Nanobody variants against a MarR family transcriptional regulator

The binder, a 119-residue nanobody, covers a largely helical surface of a MarR family transcriptional regulator, where aromatic and aliphatic side chains lie among polar and charged ones. All structures and binding outcomes described here are computed, not measured.

Target sequence: MIKLKRVYLDAEEEDGFRILVDRLWPRGISKEKAHLDLWLKEIAPSNEARKAFDHVPERFASFAKKYQQELSFEEEKTRAVSELTQLMKEHPVITFVYGAKNEHQNHAVVLKEFIEKEVYK

Starting binder: DVQLVESGGGLVQAGGSLRLSCAASGFTSTIYRDYWGRQAPGKGREWVSGITGRTGITYYADSVKGRFTISRDNAKNTLYLQMNNLKPEDTALYYCARKDIDLGLTTYWGQGTQVTVSS

The two are predicted to dock like this:
Amino acid sequence: MIKLKRVYLDAEEEDGFRILVDRLWPRGISKEKAHLDLWLKEIAPSNEARKAFDHVPERFASFAKKYQQELSFEEEKTRAVSELTQLMKEHPVITFVYGAKNEHQNHAVVLKEFIEKEVYK
Amino acid sequence: DVQLVESGGGLVQAGGSLRLSCAASGFTSTIYRDYWGRQAPGKGREWVSGITGRTGITYYADSVKGRFTISRDNAKNTLYLQMNNLKPEDTALYYCARKDIDLGLTTYWGQGTQVTVSS
Repeated sequence: MIKLKRVYLDAEEEDGFRILVDRLWPRGISKEKAHLDLWLKEIAPSNEARKAFDHVPERFASFAKKYQQELSFEEEKTRAVSELTQLMKEHPVITFVYGAKNEHQNHAVVLKEFIEKEVYK
Repeated sequence: DVQLVESGGGLVQAGGSLRLSCAASGFTSTIYRDYWGRQAPGKGREWVSGITGRTGITYYADSVKGRFTISRDNAKNTLYLQMNNLKPEDTALYYCARKDIDLGLTTYWGQGTQVTVSS
């Protein structure tokens, strides 16, 4: 089970294993309040992909394709996906924690879809 | 025990076409990614095109978009690269690779097939 939650919302026991999937630490939140089990910044989109998207809704589809390409073929990202796959075997519930304001158009949504379609059985 | 074998390279005039094949054997993983790379003389390796194993989603380097098409025939366990409108700068050793998503992240490589594009 993969869940998504903004880092600014309270951690709950039902969140299971909590992984921050942002490259940079979210502004305005302490490590204590974030209550993370892992910061997996290597799985986050490249700076190039993030800058090209720049939160423009019309660019989300191309961003998602680029990020999925990175997850499939870049060494840093494939190692992070492998680590995440191992954690999924060990933890029944994993929550991807992210800072982005738009809950529907962000990299954590893309990552969840990628894992469920290309990795998770 | 696992093997990737490329074929279909050769000499072709600029503007021409070639279809490369990569026969895969001995693999047991169901979660993998296949791709083509190339290496021109005196240059580093360049990723060209990839396809995901489960969903078959295709990806291309900007230098080949619109000219090259990757595909896979699962029944024959064979990866293809259709190369159209070839240019002299496409001259390279083309190789296929499979990245297994098992925890070891092992990448398996073919030996490559030469593509030479004359002007």

Numbering is sequential along each chain, not by an antibody scheme. Initially, the binder's first two binding loops (CDR1 and CDR2) and framework Trp47 gather around target Phe73. CDR2 also reaches target Lys117 and Glu118, while CDR3 meets target residues from Glu75 to Ser82. Each variant mutates the current lead, the best binder so far.

Variant 1. CDR3 Leu103, which grazes target Gln86 and Lys89, is mutated to Ser. The complex is predicted to form about as readily. Serine makes no lasting contact, suggesting that the leucine's hydrophobic bulk contributes little. The starting design remains the current lead.

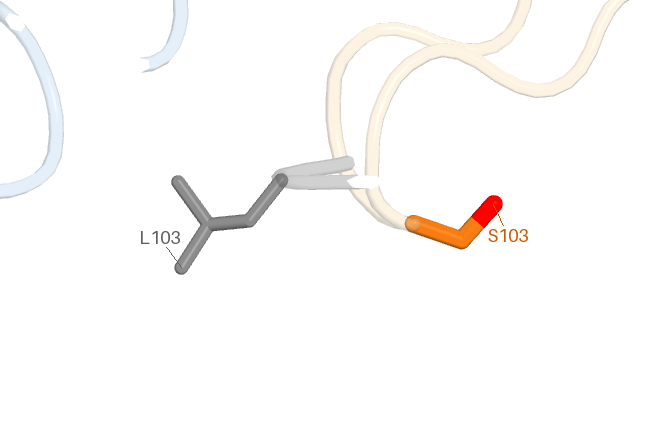
Leu103 to Ser, with the old binder overlaid on the new pose: old side chains are gray, new ones orange and target residues blue, though none is near enough to draw here. In every panel, a dashed line is a polar contact in that particular model; the text follows the consensus of the predictions, so the two can differ.

Variant 2. The binder is changed by Thr52 to Arg, at a CDR2 residue that touches and hydrogen-bonds to target Glu118. What follows for predicted binding is severe impairment, and no reliable pose emerges. Although arginine could pair with glutamate, it is probably too long to replace this short hydroxyl side chain.

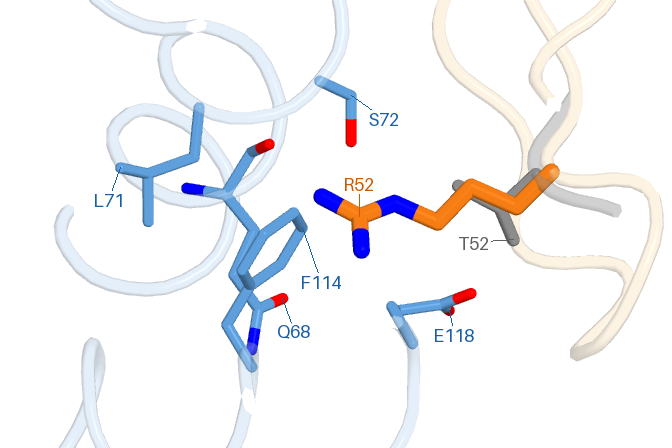
Thr52 to Arg, overlaid on the earlier pose, with target Ser72, Phe114 and Glu118.

Variant 3. Gly50 to Ile, Ile51 to Tyr and Tyr59 to Trp alter CDR2. The first two residues skim target Phe73, while Tyr59 rests against target Lys65, Gln68, Gln69 and Phe73. The binder ends up with far worse predicted binding and cannot be placed reliably. Every mutation adds bulk, so crowding is plausible, but none can be singled out.

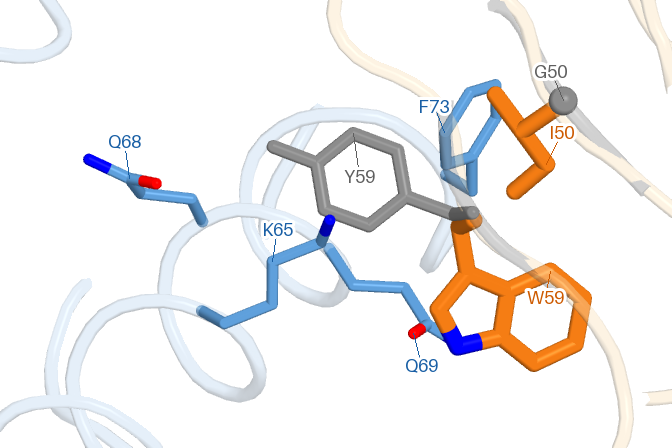
Tyr59 to Trp and Gly50 to Ile, overlaid on the earlier pose, with target Lys65, Gln69 and Phe73.

Variant 4. Arg33 to Thr in CDR1 accompanies Gly50 to Leu and Thr55 to His in CDR2. Arg33 contacts target Ser72 and Phe73, Gly50 skims the latter, and Thr55 touches target Lys117 and hydrogen-bonds to Glu118. The complex is predicted to form far less readily. Its geometry is uncertain, so lost contacts and added bulk both remain possible causes.

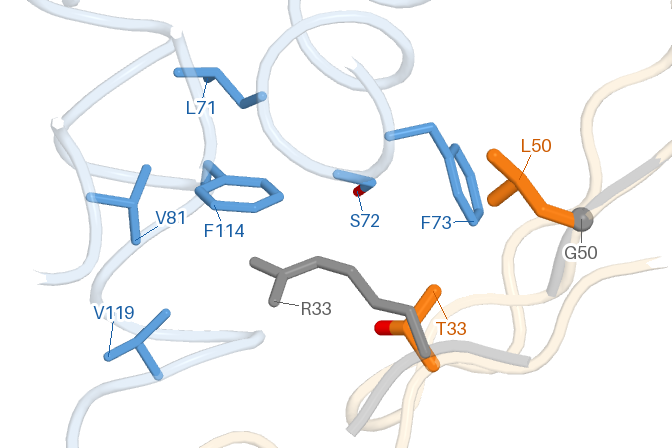
Arg33 to Thr and Gly50 to Leu, overlaid on the earlier pose, with target Ser72, Phe73 and Phe114.

Variant 5. Ile31 to Thr and Tyr35 to Phe in CDR1 accompany Gly50 to Ala. Ile31 contacts target Val119, and Tyr35 lies against target Phe73, which Gly50 skims. Severe impairment of binding is predicted, with no dependable pose. Variants 3 to 5 all replace Gly50, hinting that it has little room, though none isolates it.

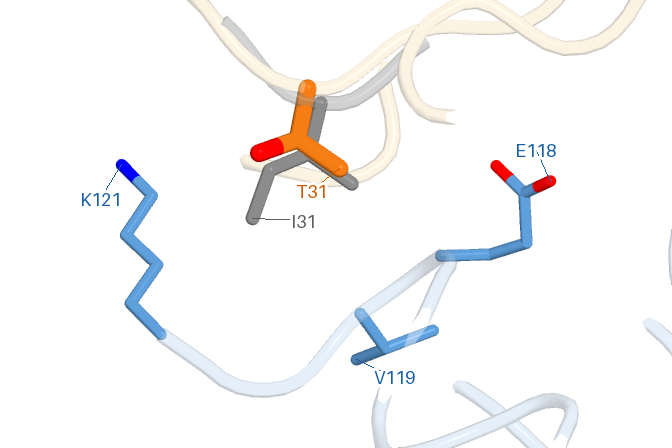
Ile31 to Thr, overlaid on the earlier pose, with target Glu118, Val119 and Lys121.

Variant 6. Leu105 to Gln replaces a CDR3 residue lying against target Thr78, Arg79 and Ser82. The binder is expected to bind about as well as before, and the lead is unchanged. Glutamine keeps only the Ser82 contact, and binder Arg54 stops resting on target Glu118. The lost packing appears dispensable.

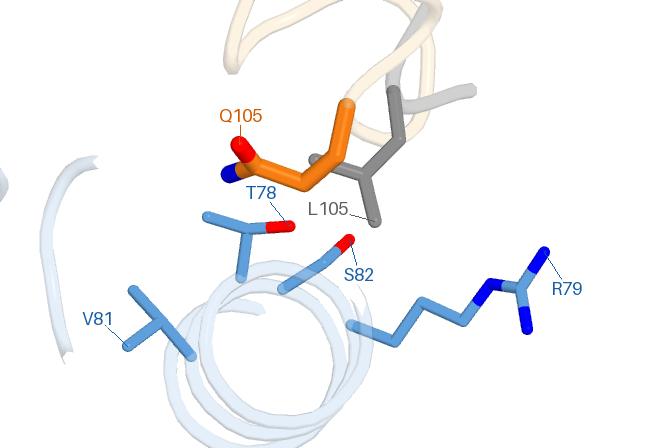
Leu105 to Gln, with target Thr78, Arg79, Val81 and Ser82.

Variant 7. CDR2 undergoes Thr52 to His, Thr55 to Arg and Ile57 to Asp. Both threonines hydrogen-bond to target Glu118, and Ile57 grazes target Lys65 and Glu118. The complex is predicted to form less readily, and its arrangement is uncertain. Removing the hydroxyls that engage the carboxylate is a likely cause, although the mutations' effects cannot be separated.

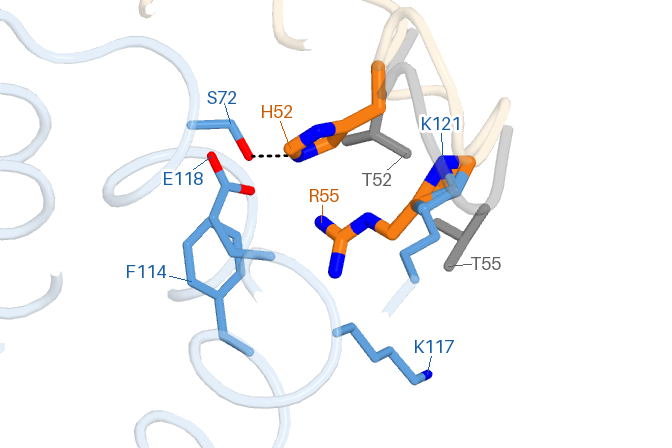
Thr55 to Arg and Thr52 to His, with target Ser72, Lys117 and Glu118.

Variant 8. Arg54 to Tyr changes a CDR2 residue that hydrogen-bonds to the backbone of target Lys117 and leans on Glu118. The predicted result is impaired binding, without a trustworthy pose. A rigid ring may fit here less easily than a flexible chain.

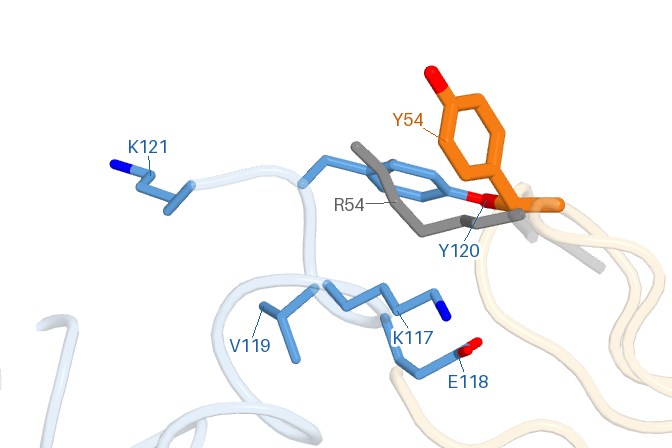
Arg54 to Tyr, with target Lys117, Glu118 and Lys121.

Variant 9. Thr52 to His alone replaces a hydrogen-bond partner of target Glu118. The binder ends up binding far worse in the prediction, with no settled placement. As with arginine, a larger side chain probably fails to reproduce threonine's close fit. Why variant 7, which includes this mutation, suffers less is unexplained.

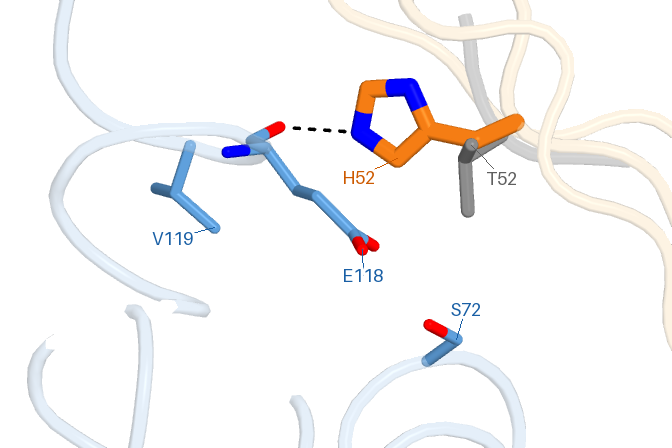
Thr52 to His, with target Ser72, Glu118 and Val119.

Variant 10. CDR1 Thr30 has no persistent target contact. If the binder undergoes Thr30 to Ser, its complex is expected to form about as readily. Serine only brushes target Lys121, consistent with a peripheral position. The starting design is still the current lead.

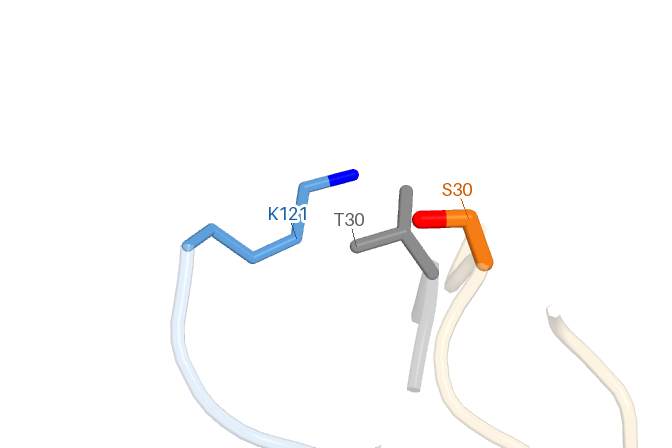
Thr30 to Ser, with target Lys121.

Variant 11. Asp34 to Asn removes a charge from a CDR1 residue that grazes target Phe73. What follows for predicted binding is enhancement, and this variant becomes the current lead. Asparagine's own contact is equally marginal. However, the backbones of binder Gly53 and Arg54 gain hydrogen bonds to target Glu118, and binder Thr52 shifts its packing from Glu118 to Phe73. Binder Ile31 and Arg33 lose contact with target Val119 and Phe73, respectively. The benefit is probably indirect, through repositioned loops.

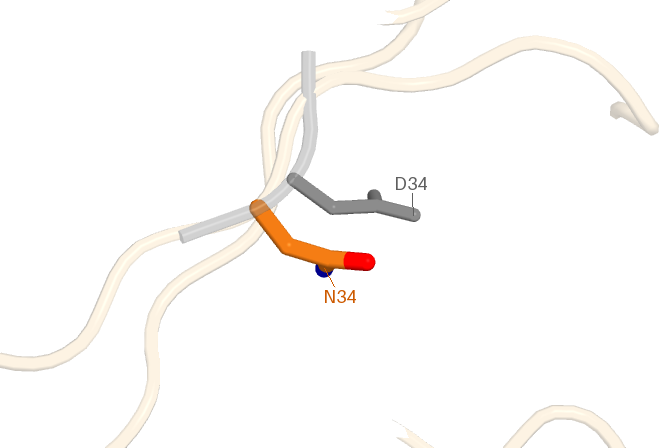
Asp34 to Asn, with no target residue near enough to draw.

Variant 12. Leu103 to Arg adds charge at a CDR3 position that now lacks lasting target contact. The binder ends up with weaker predicted binding. Arginine also finds no stable partner, while binder Arg33 gains contact with target Phe73 and binder Leu105 with target Ser82. These contacts do not explain the decline.

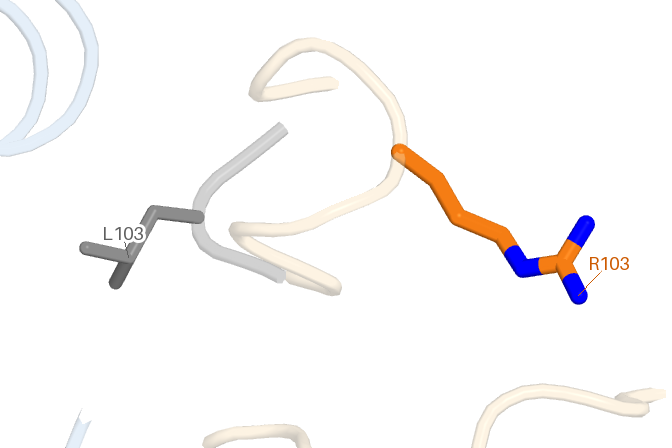
Leu103 to Arg, with the old binder overlaid on the new pose and no target residue near enough to draw.

Variant 13. Thr30 to Ser, Arg33 to Phe and Arg54 to Ile are combined. Thr30 has no regular partner, and Arg33 touches target Ser72 and hydrogen-bonds to its backbone. Arg54 hydrogen-bonds to target Glu118 and lies against it and the positively charged Lys121. The complex is predicted to form far more readily, and all three mutations join Asn34 in the current lead. Ser30 remains unengaged, Phe33 nestles against target Ser72, Phe114 and Glu118, and Ile54 contacts target Lys117 and Glu118, keeping a backbone hydrogen bond to the latter. Among other shifts, binder Thr52 gains a hydrogen bond to target Glu118, and binder Lys99 reaches target Phe73. Aromatic packing and relief of charge repulsion plausibly contribute, but neither is isolated.

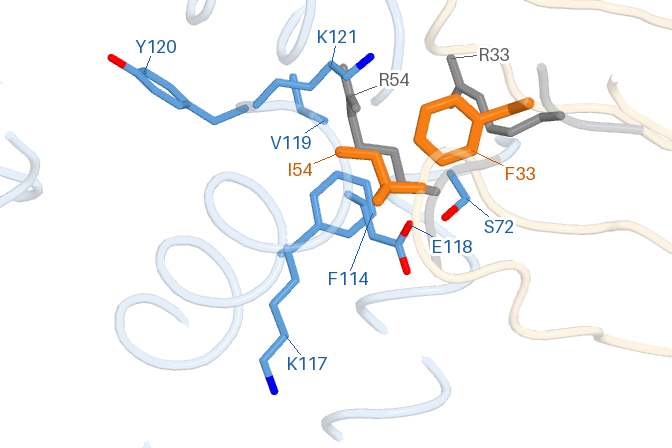
Arg54 to Ile and Arg33 to Phe, with target Ser72, Phe114, Lys117, Glu118 and Lys121.

Variant 14. Leu105 to Val shortens a side chain now touching target Thr78, Val81 and Ser82. Impaired binding is predicted. Valine contacts target Thr78 and Arg79. Binder Lys99 loses its Phe73 contact and Thr78 hydrogen bond, and binder Thr107 its bond to target Glu75. Branching near the backbone may shift CDR3 unfavorably, despite new backbone bonds to target Ser82 and Gln86.

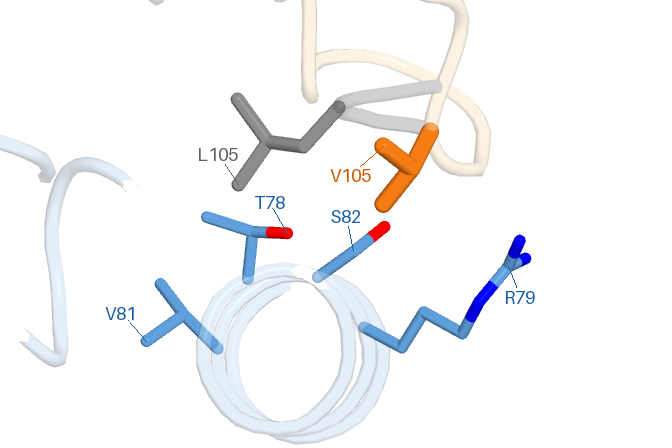
Leu105 to Val, with target Thr78, Arg79, Val81 and Ser82.

Variant 15. Thr55 to Tyr, Gly104 to Leu and Leu105 to Asn span CDR2 and CDR3. Thr55 hydrogen-bonds to target Glu118 and the Gly104 backbone to target Ser82, while Leu105 covers target Thr78, Val81 and Ser82. The binder ends up with far worse computed binding. Tyr55 bonds to target Lys121 but loses the side-chain bond to Glu118, Leu104 disengages, and Asn105 bonds to target Thr78. Binder Thr107 again releases target Glu75. The lost hydrogen bonds may together outweigh the new ones.

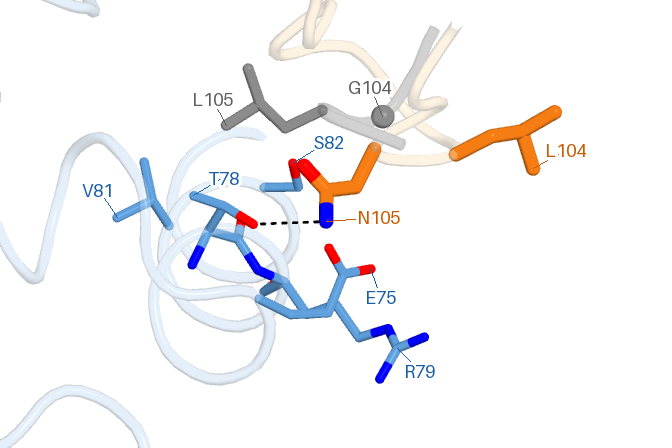
Leu105 to Asn and Gly104 to Leu, with target Glu75, Thr78 and Ser82.

Variant 16. Leu105 to Gly removes the side chain covering target Thr78, Val81 and Ser82. The complex is predicted to form about as readily, and the lead keeps leucine. The glycine backbone hydrogen-bonds to target Thr78, and binder Ile101 moves against Thr78 and Val81. This probably compensates for the missing leucine and for hydrogen bonds lost by binder Lys99 and Gly104.

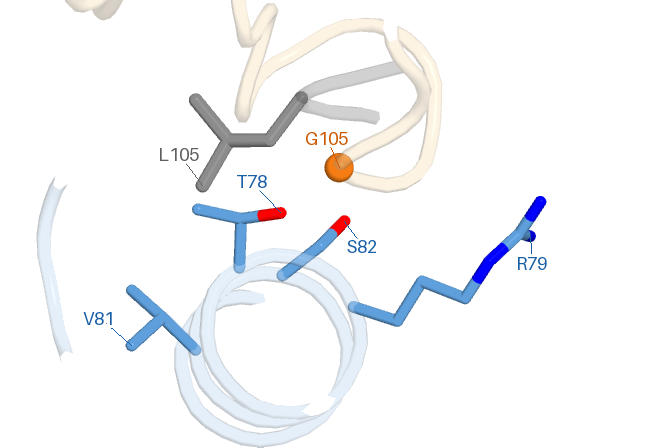
Leu105 to Gly, with target Thr78, Arg79, Val81 and Ser82.

Variant 17. Gly53 to Arg changes a CDR2 residue whose backbone hydrogen-bonds to target Glu118. What follows for modelled binding is severe impairment. Arginine bonds instead to the backbones of target Glu118 and Val119, binder Phe33 loses its Glu118 contact, and CDR3 contacts rearrange. Glycine may permit a loop shape that arginine disturbs.

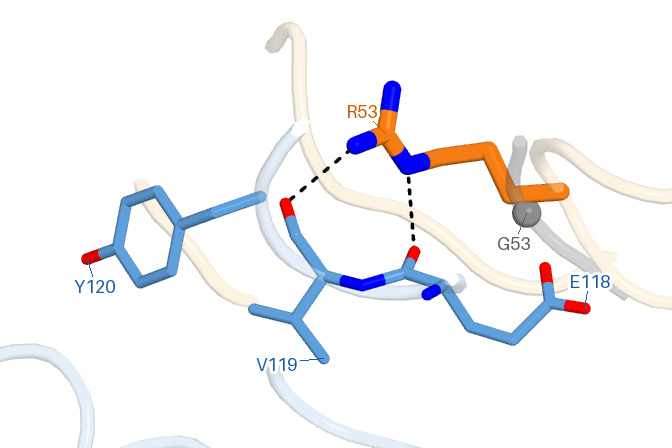
Gly53 to Arg, with target Glu118, Val119 and Tyr120.

Variant 18. Ile54 to Asn, Ile57 to Thr and Leu105 to Gly are combined. Ile54 rests on target Lys117 and Glu118, Ile57 brushes the latter, and Leu105 covers target Thr78, Val81 and Ser82. The binder is expected to bind about as well as before, and the lead stands. Asn54 keeps the Glu118 contacts and bonds to the target Lys117 backbone, Thr57 stays marginal, and binder Ile101 again fills in against target Thr78 and Val81. Position 54 apparently need not be hydrophobic.

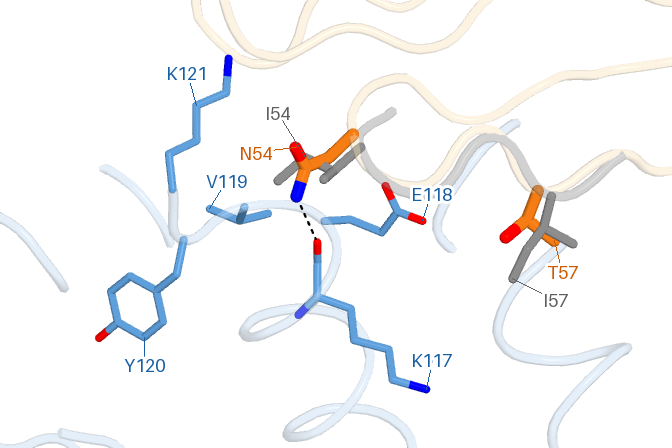
Ile54 to Asn and Ile57 to Thr, with target Lys117, Glu118 and Lys121.

The best design overall is variant 13, carrying Thr30 to Ser, Arg33 to Phe, Asp34 to Asn and Arg54 to Ile. Its interface is confidently modelled, and its predicted binding is far better than that of the starting design.

Final binder: DVQLVESGGGLVQAGGSLRLSCAASGFTSSIYFNYWGRQAPGKGREWVSGITGITGITYYADSVKGRFTISRDNAKNTLYLQMNNLKPEDTALYYCARKDIDLGLTTYWGQGTQVTVSS

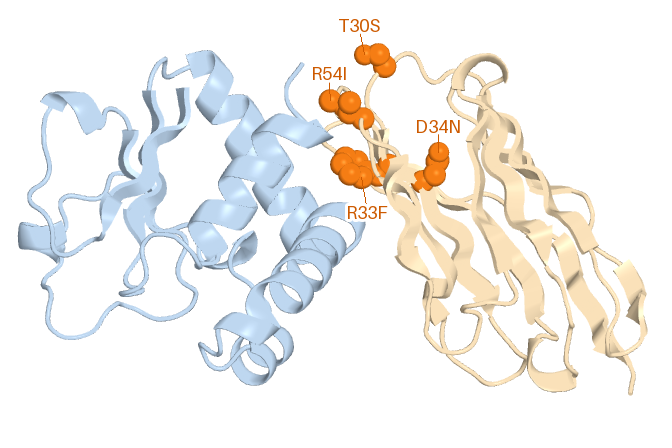
The final complex, with the target pale blue, the binder pale orange and side chains that differ from the start as orange spheres.

Against this target, the predictions favor a compact CDR2 that holds target Glu118 through the hydroxyls of binder Thr52 and Thr55 and the backbone of residues 53 to 55. They disfavor large side chains at 52 and arginine at 53, and, less certainly, replacement of Gly50 or Thr55, which are mutated only in combinations. Binder position 54 accommodates isoleucine or asparagine, both uncharged near the target's lysines, whereas tyrosine fares poorly.

The favored interface also sets binder Tyr35, Trp47 and Tyr59 around target Phe73, and binder Phe33 against target Phe114, with neutral asparagine preferred to aspartate at 34. In CDR3, binder Lys99 forms a salt bridge and Thr107 a hydrogen bond with target Glu75, and both appear worth preserving. Binder position 105 tolerates leucine, glycine or, in the starting design, glutamine, but the predictions argue against valine there and arginine at 103.